A minibinder against a TrmH-family RNA methyltransferase from Archaeoglobales

Target sequence: MISVYLVGLKIPENVGFVARVMKNFGFEKLYLYNCKVTTVSFKTASHARDILRNAVVLRKFDDILDHVNMLVGTTGVTAYSYERYIRKPIFTPEEFRNFLEGKKGEIAVAFGREDYGLFNEELELCHMLVSVPTNPEYPVMNVSHAVAVILYELSKGKYGLEDKTIVTAREIEKLVENFEKLMLETWYPRHRIERTKIALRRILGRSLITRRELAVLHGIVTKALTYIQHLKKG

Starting binder, 75 residues: MRERVIDFPKNPFVIDFPNGIMVERDGDKINIYVPPDADKKAVAKFKSALKKASKSLTIDEIFKLAKDAGLDDLL

The two are predicted to dock like this:
Amino acid sequence: MISVYLVGLKIPENVGFVARVMKNFGFEKLYLYNCKVTTVSFKTASHARDILRNAVVLRKFDDILDHVNMLVGTTGVTAYSYERYIRKPIFTPEEFRNFLEGKKGEIAVAFGREDYGLFNEELELCHMLVSVPTNPEYPVMNVSHAVAVILYELSKGKYGLEDKTIVTAREIEKLVENFEKLMLETWYPRHRIERTKIALRRILGRSLITRRELAVLHGIVTKALTYIQHLKKG
Amino acid sequence: MRERVIDFPKNPFVIDFPNGIMVERDGDKINIYVPPDADKKAVAKFKSALKKASKSLTIDEIFKLAKDAGLDDLL
């Protein structure tokens, strides 16, 4: 199931326009974080106002990780430098649809602020990044238009329903945290920790890893941590 | 009541209601902005209910909490 996650929208009309686009393409699940929602939002949503009424208001950006198996970030900027691990790899809407074809699970697609998009810290938590190809001389796109392009592409595909054997994105974060503990217990270069965490999230999230598979990985990391703690006690 | 944008939001959620009530949450901090004639007991009850919520709420659920606290229907 595909959901839309709006992050930091400051123009209430855009929230309503997104709801209309969602209804146009048959998508119903909306998450909101730090969005301005007013009566104008409901007016612009028109016959899609039920999507707004049922929208889940999140308290923190990363609360989305408890609701989905995979978080997909959108960005208007293609990679300017390979040294920016945050923005690689980037998928087109068509590549994203092809990746999801026939897959099960709960997938959120996040769209950021009208003026700024998603912040780097938010993109770091995403398991996949998607960018709408635009004219490089005028790359700025209204958020509702970006939603329309991506949801139109996704509407062409067929997707499986919920699969409770696939871990939540939060469960992935718990494994990433254990890997961080392991890295801190060794001579792993400290300056590489954050980019390693980003890589782990993306590998694990795109795999739509099952709870059984995640437990296998947890077992390895936990045994290593326990062994290190045992050696410290003498 | 006019819509309000906070100069330096530290990732709060903001909902601006038609009756002039605005709810702002920044982590554990909840600010509620009300018209001068608002029922202060109802506002305190609503703020308490929002703070006690252990899960993320839908917009409809937030409106229901406001109504249950004694505030007018917001839509």
């Amino acid at each position: 199931m595909i959901s839309v996650y709006l992050v930091g929208l400051k123009i209430p009309e855009n929230v309503g326009f997104v709801a209309r686009v969602m209804k146009n393409f048959g998508f119903e699940k909306l998450y909101l974080y730090n969005c301005k929602v007013t009566t104008v939002s409901f007016k612009t949503a028109s016959h899609a106002r039920d999507i707004l009424r049922n929208a889940v208001v999140l308290r923190k950006f990363d609360d989305i990780l408890d609701h989905v198996n995979m978080l997909v970030g959108t960005t208007g900027v293609t990679a300017y430098s390979y040294e920016r691990y945050i923005r690689k790899p980037i998928f087109t809407p068509e590549e994203f649809r092809n990746f999801l074809e026939g897959k099960k699970g709960e997938i959120a697609v996040a769209f950021g602020r009208e003026d700024y998009g998603l912040f780097n810290e938010e993109l770091e938590l995403c398991h996949m990044l998607v960018s709408v190809p635009t004219n490089p001389e005028y790359p700025v796109m209204n958020v509702s238009h970006a939603v329309a392009v991506i949801l139109y592409e996704l509407s062409k595909g067929k997707y499986g329903l919920e699969d409770k054997t696939i871990v939540t994105a939060r469960e992935i974060e718990k494994l990433v945290e254990n890997f961080e503990k392991l890295m801190l217990e060794t001579w792993y270069p400290r300056h590489r920790i954050e980019r390693t965490k980003i890589a782990l999230r993306r590998i694990l999230g795109r795999s739509l890893i099952t709870r059984r598979e995640l437990a296998v990985l947890h077992g390895i990391v936990t045994k290593a941590l326990t062994y290190i703690q045992h050696l410290k006690k003498g | 009541m006019r819509e309000r944008v906070i100069d330096f939001p530290k990732n709060p959620f903001v909902i601006d209601f038609p009756n002039g009530i605005m709810v702002e949450r920044d982590g554990d901090k909840i600010n509620i902005y009300v018209p001068p004639d608002a029922d202060k007991k109802a506002v305190a009850k609503f703020k308490s209910a929002l703070k006690k919520a252990s899960k993320s709420l839908t917009i409809d659920e937030i409106f229901k909490l406001a109504k249950d606290a004694g505030l007018d229907d917001l839509l």

The target was a group 1 TrmH-family RNA methyltransferase from Archaeoglobales, possibly only one domain of it. All structures and outcomes described here are computational predictions, and none was measured in an assay.

In the starting complex, the binder met two neighbouring stretches of the target. At the first, binder Asp16, in strand 1, formed a backbone-to-backbone hydrogen bond with target Val37 and rested against target Thr38, while binder Pro18 lay on target Thr39. At the second, the backbones of binder Leu57, Ile59 and Asp60 bonded to those of target Val57, Ala55 and Arg53, respectively. Hydrophobic side chains filled in around these bonds: binder Phe13, Ile59 and Ile62 gathered on target Val57, and binder Phe63 met target Phe42.

Each mutant was built from the best design so far, called the current lead, and compared with it. All mutations were in the binder.

1. Val5Leu left computed binding about where it was. This loop position had no stable contact with the target as either valine or leucine, so the extra carbon had nothing obvious to pack against. Elsewhere, binder Ile59 lost its contact with target Val57 at no evident cost. The starting design remained the current lead.

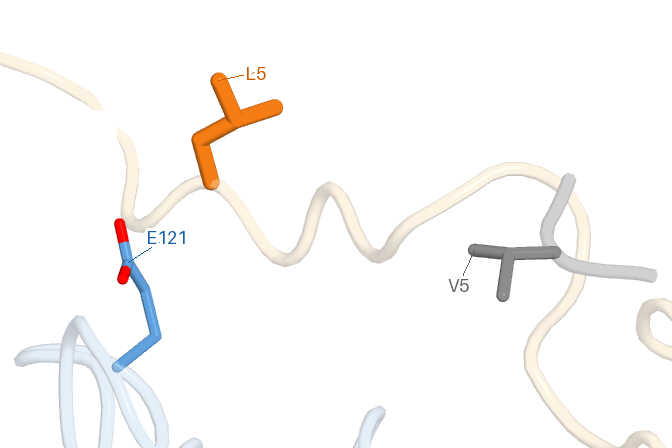
Val5Leu near target Glu121, with the old binder laid onto the new pose, the old side chain in gray, the new one in orange and the target in blue. These views use one predicted model apiece and draw its polar contacts as dashes; the text follows the consensus of the predictions, so the two can differ.

2. Asn11Asp/Ser56Pro underperformed in silico and was dropped. In the current lead, binder Asn11 only grazed target Tyr33 and Asn34, while binder Ser56, in another loop, lay against target Leu58. The mutant could not be placed reliably on the target, so its contacts could not be read. Proline restricts the backbone and might have disturbed the bond made by neighbouring binder Leu57, but the new negative charge at position 11 could equally have been responsible.

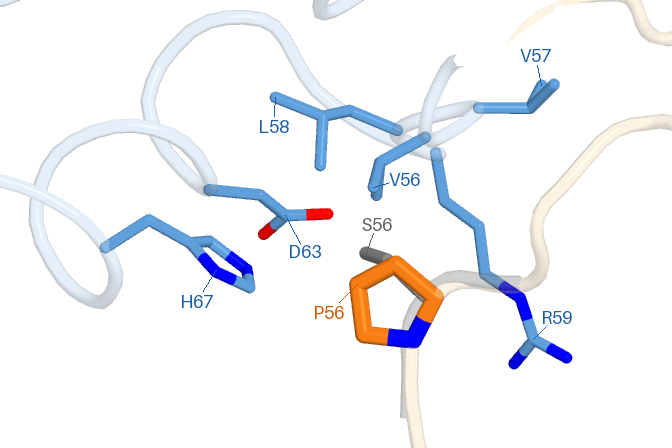
Ser56Pro with target Val56, Val57, Leu58, Arg59, Asp63 and His67.

3. With Phe13Asp/Ser56Asp, the modelled interface neither improved nor deteriorated. Binder position 13 exchanged its hydrophobic contact with target Val57 for packing against target Asn34 and hydrogen bonding to the backbone of target Asn34 and Cys35. Binder Asp56 stayed on target Leu58 and bonded to target His67, but sat near the like charge of target Asp63. Binder Thr58 and Ile59 also lost touch with target Val56 and Val57, respectively. Gains and losses may have cancelled, and neither mutation was kept.

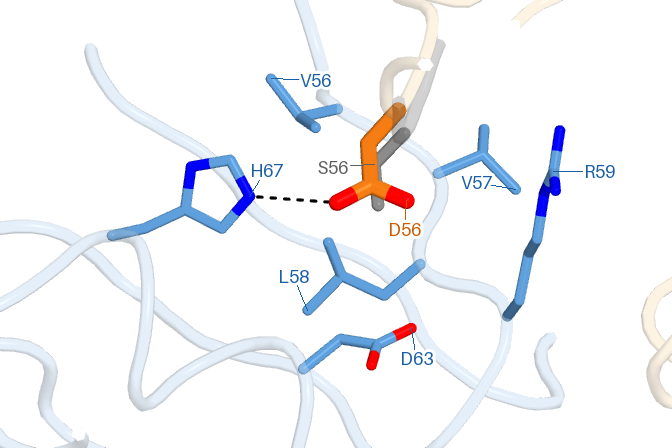
Ser56Asp among target residues including Leu58, Asp63 and His67.

4. Val5Tyr performed on a par with the current lead in silico. Even a large aromatic side chain found no lasting partner from this loop position. Nearby, binder Phe8 came to rest on target Tyr116 without a clear benefit, and the valine stayed.

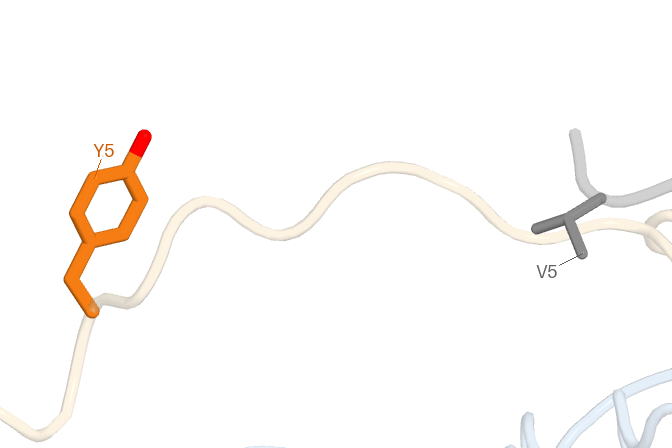
Val5Tyr, with the old binder laid onto the new pose and no target residue close enough to draw.

5. Computed binding held steady with Ala53Ser. The original alanine, in a loop, only brushed target Arg59, whereas the serine formed a hydrogen bond to it. That bond came from the binder's backbone, so it did not use the new hydroxyl. Binder Ser56 also gained a bond to the backbone of target Val57, while binder Ile59 lost its packing on that valine. The mutation was not carried forward.

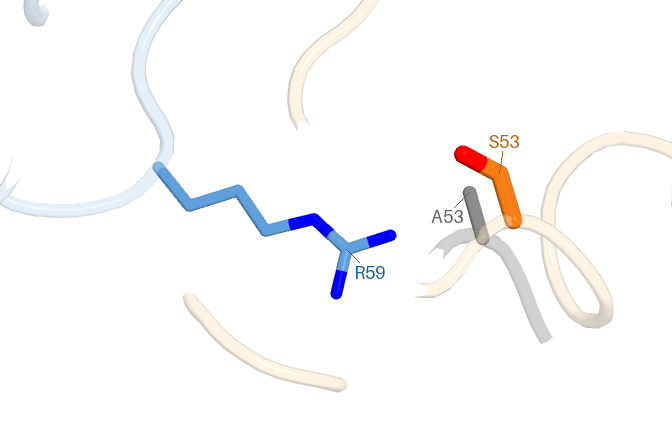
Ala53Ser beside target Arg59.

6. Leu75Ile made no appreciable difference to computed binding. The binder's terminal leucine had leaned on target Arg53, and isoleucine, which branches closer to the backbone, made no persistent contact. Losing this interaction so cheaply suggested that it contributed little. The current lead kept its leucine.

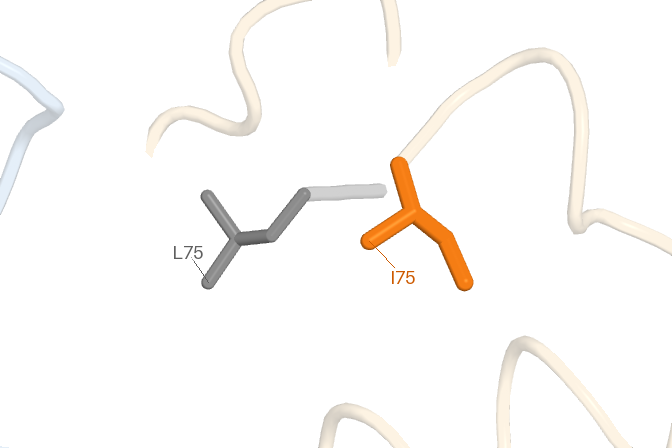
Leu75Ile, with the old binder laid onto the new pose and no target residue within drawing range.

7. Asp60Glu roughly matched the current lead in silico and was not adopted. At this position in binder helix 2, both acids packed against target Arg53, formed a salt bridge with it and shared a backbone hydrogen bond with it. Glutamate carries the same charge on a longer arm, and the flexible arginine apparently accommodated either length.

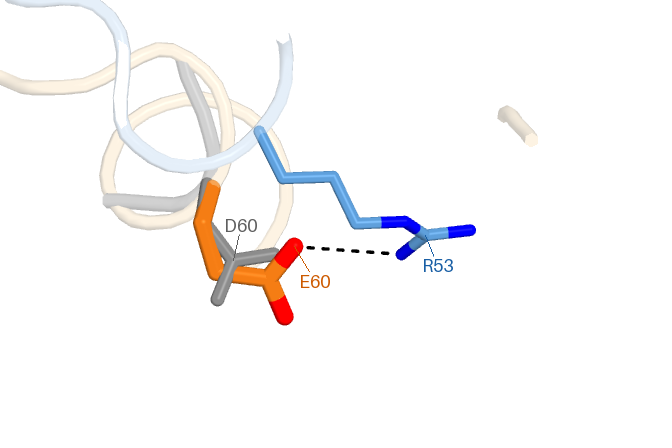
Asp60Glu next to target Arg53.

8. After Lys41Asp, computed binding was essentially unchanged. This mutation reversed a charge in binder helix 1, but neither residue engaged the target consistently. A drastic chemical change can matter little when it lies away from the interface. The lysine was retained.

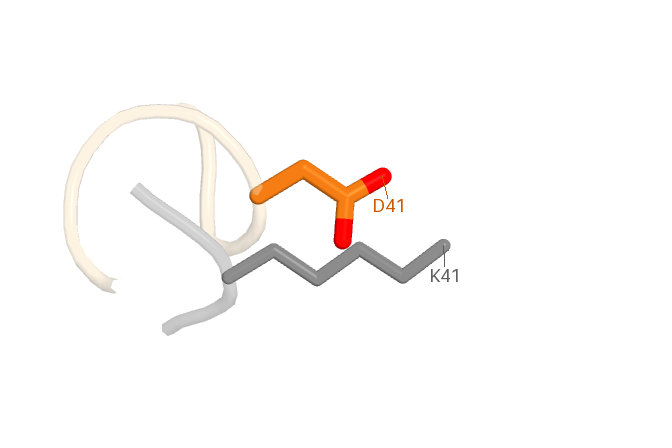
Lys41Asp, with no target residue near enough to be shown.

9. Phe13Asp on its own left computed binding level. The phenyl ring's contact with target Val57 gave way to a hydrogen bond to the backbone of target Asn34, and binder Phe8 picked up a contact with target Tyr116. As in mutant 3, the ring appeared replaceable, although a polar substitute brought no advantage. The starting design was still the current lead.

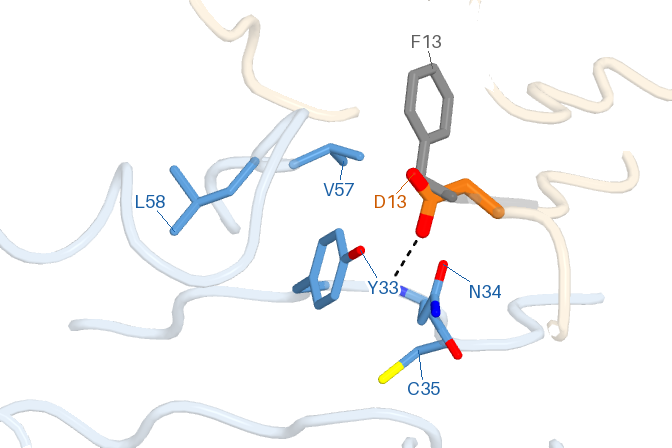
Phe13Asp with target Tyr33, Asn34, Cys35, Val57 and Leu58.

10. With Phe13Met/Asp16Glu, the modelled interface improved greatly, and this mutant became the current lead. Both mutations lay in binder strand 1. Where phenylalanine had touched only target Val57, methionine also reached target Leu32, Asn34 and Cys35. Binder Glu16 kept the aspartate's backbone bond with target Val37 and its packing on target Thr38, while binder Ile59 lost contact with target Val57. A plausible reading is that flexible, nonpolar methionine fitted along the target's strands better than a rigid ring or a short acid. Neither mutation was tested alone, however, so the gain belonged to the pair.

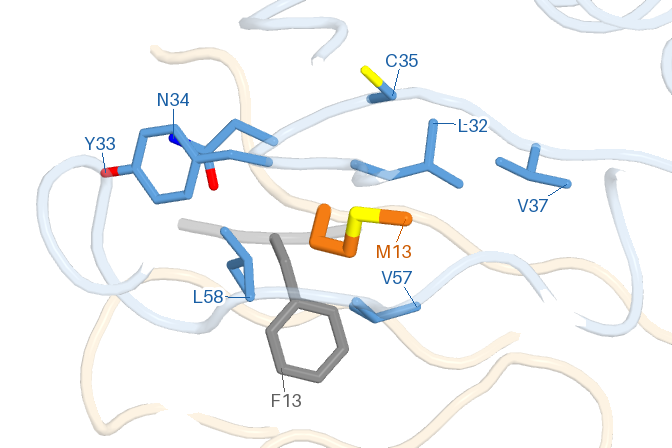
Phe13Met among target residues including Leu32, Asn34, Cys35 and Val57.

11. Asp60Gln moved computed binding neither up nor down. Neutral glutamine gave up the salt bridge to target Arg53 but preserved the packing and the backbone bond, and binder Ser56 gained a bond to the backbone of target Val57. Together with mutant 7, this suggested that the charge at binder position 60 mattered less than the contacts all three residues shared. The aspartate stayed.

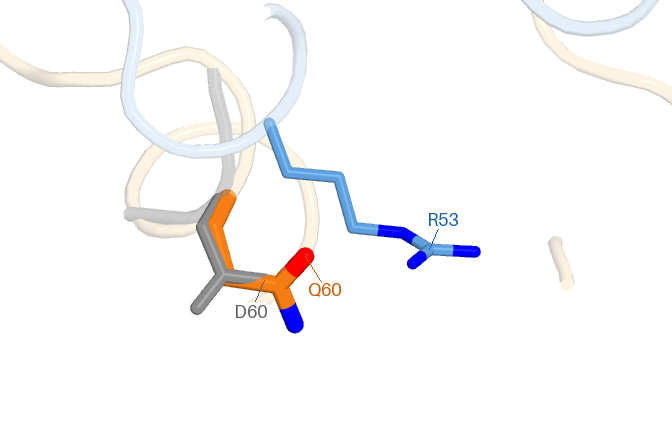
Asp60Gln alongside target Arg53.

12. Computed binding went down sharply with Glu16Arg/Leu75His, and the pair was discarded. Binder Arg16 retained the backbone bond with target Val37 and the contact with target Thr38. Binder Leu75 had by now only skimmed target Arg53, and histidine held no stable contact. These small changes did not explain so large a loss. A positive charge at binder position 16 may have been unwelcome near a target strand carrying Lys36, but its effect was not separated from the histidine's.

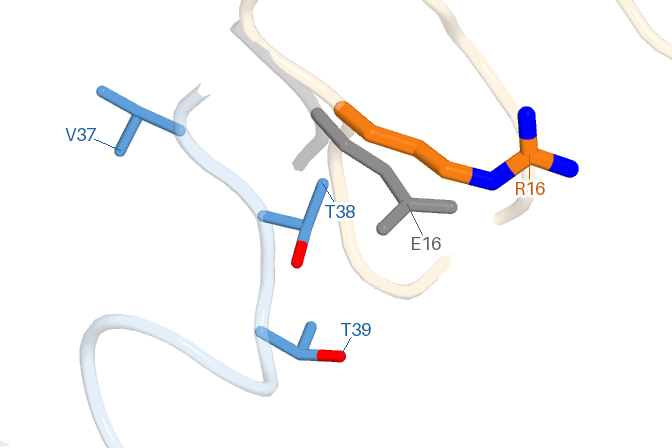
Glu16Arg with target Val37, Thr38 and Thr39.

13. Asn19Lys outperformed the current lead in silico and replaced it, joining Phe13Met/Asp16Glu. Neither asparagine nor lysine at this loop position made a lasting contact with the target. Elsewhere, binder Ser56 gained a hydrogen bond to the backbone of target Val57, and binder Phe63 left target Phe42. The contacts offered no direct explanation, though a change in the loop's shape or the binder's charge might have acted indirectly.

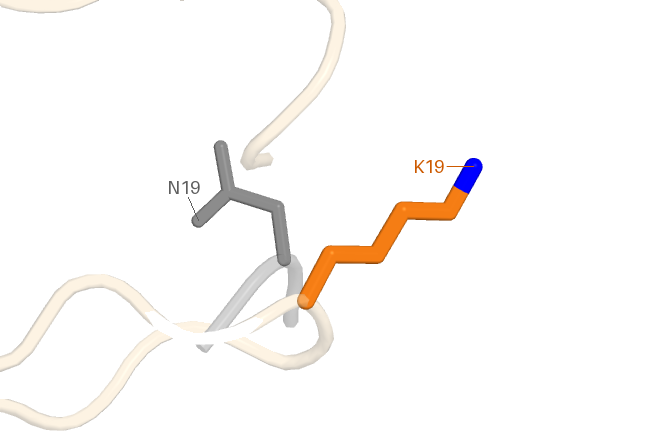
Asn19Lys, with no target residue close enough to appear.

14. The modelled interface deteriorated with Lys10Glu/Asn11Asp, so the current lead stood. Binder Lys10, in a loop, had lacked a steady partner. Glutamate there bonded to target Asn34 and formed a salt bridge with target Arg113, but also approached the like charge of target Glu122. Binder position 11 kept its backbone bond to target Asn34. Repulsion, or the cost of stripping water from adjacent acids, may have outweighed the new bonds. Asn11Asp had now appeared in two underperforming mutants, though never alone.

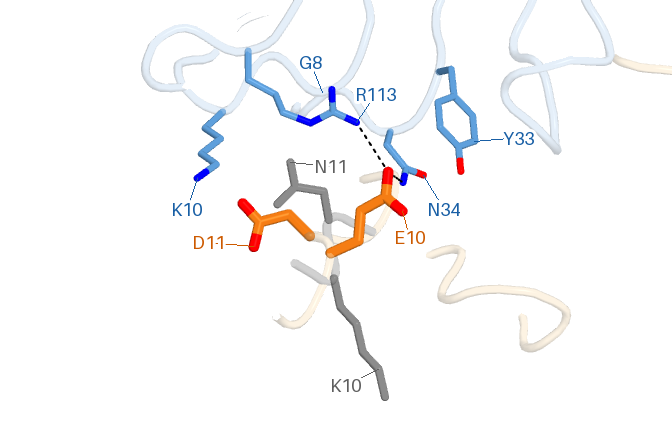
Lys10Glu/Asn11Asp with target Gly8, Lys10, Tyr33, Asn34 and Arg113.

15. Ala53Leu sent computed binding down and was rejected. The backbone at this loop position bonded to target Arg59 both before and after, so the larger side chain added no contact. Further along, binder Ile59 lost its backbone bond with target Arg53. Since serine had been tolerated in the starting design, leucine's bulk may have shifted the loop and the helix that followed it.

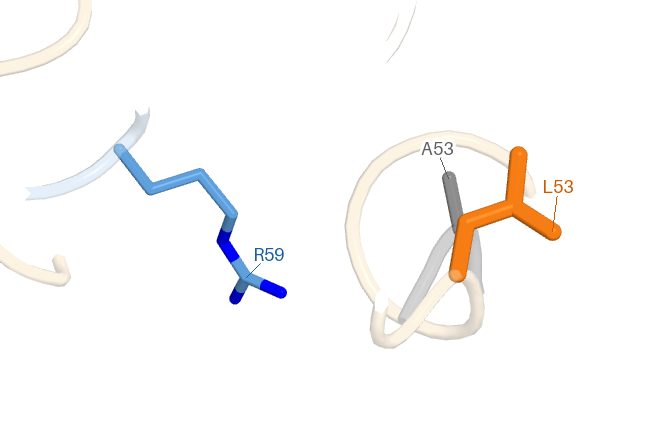
Ala53Leu beside target Arg59.

16. Phe8Leu/Thr58Asp underperformed by a wide margin in silico and was not kept. In the current lead, binder Phe8 rested on target Phe119, and binder Thr58 lay across target Asn54, Ala55 and Val56. No dependable arrangement of the mutant complex emerged. One loop had lost an aromatic ring, and the other had gained a charge between the backbone-bonded binder residues Leu57 and Ile59. Either mutation, or both, could have caused the decline.

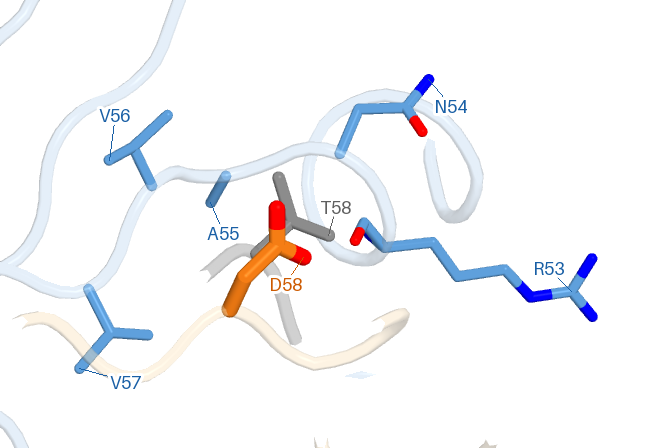
Thr58Asp, laid onto the earlier design's pose, with target Arg53, Asn54, Ala55, Val56 and Val57.

The best design overall was mutant 13, which carried Phe13Met/Asp16Glu/Asn19Lys. It far outperformed the starting binder in silico, and its interface was predicted with confidence.

Final sequence: MRERVIDFPKNPMVIEFPKGIMVERDGDKINIYVPPDADKKAVAKFKSALKKASKSLTIDEIFKLAKDAGLDDLL

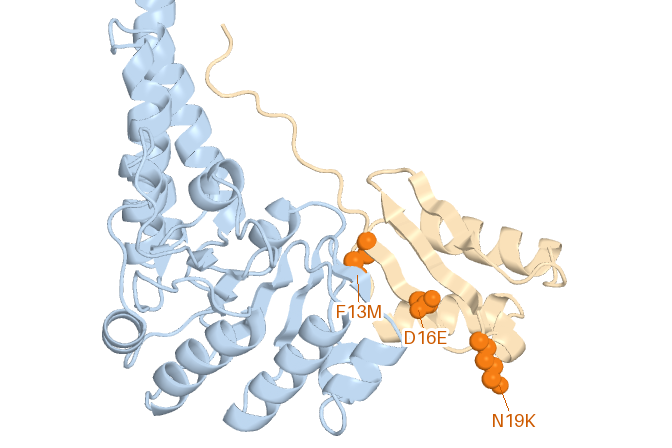
The whole final complex, with the target in pale blue, the binder in pale orange and the side chains of Phe13Met/Asp16Glu/Asn19Lys as orange spheres.

The predictions favored a binder that paired its backbone with both stretches of the site. In the final model, binder Val14 and Glu16 bonded along the target strand containing Cys35 and Val37, while binder Leu57, Ile59 and Asp60 bonded along target Arg53 to Val57. Nonpolar side chains supported this pairing: binder Met13 spanned target Leu32, Asn34, Cys35 and Val57, binder Ile59 met target Val37 and Leu52, and binder Ile62 covered target Val57.

The favored combination was a flexible hydrophobic residue at binder position 13 with glutamate at 16, plus lysine at 19 for reasons that remained unclear. The predictions also supported keeping a small residue at binder position 53 and, less certainly, an aromatic ring at 8 and threonine at 58. Binder position 60 accepted an acid or an amide, and single mutations at 5, 41 and 75 changed little. The clearest thing to avoid was a bulky leucine at binder position 53. Acids at 10, 11 and 58, leucine at 8, arginine at 16, proline at 56 and histidine at 75 also called for caution, although each lowered computed binding only as part of a pair.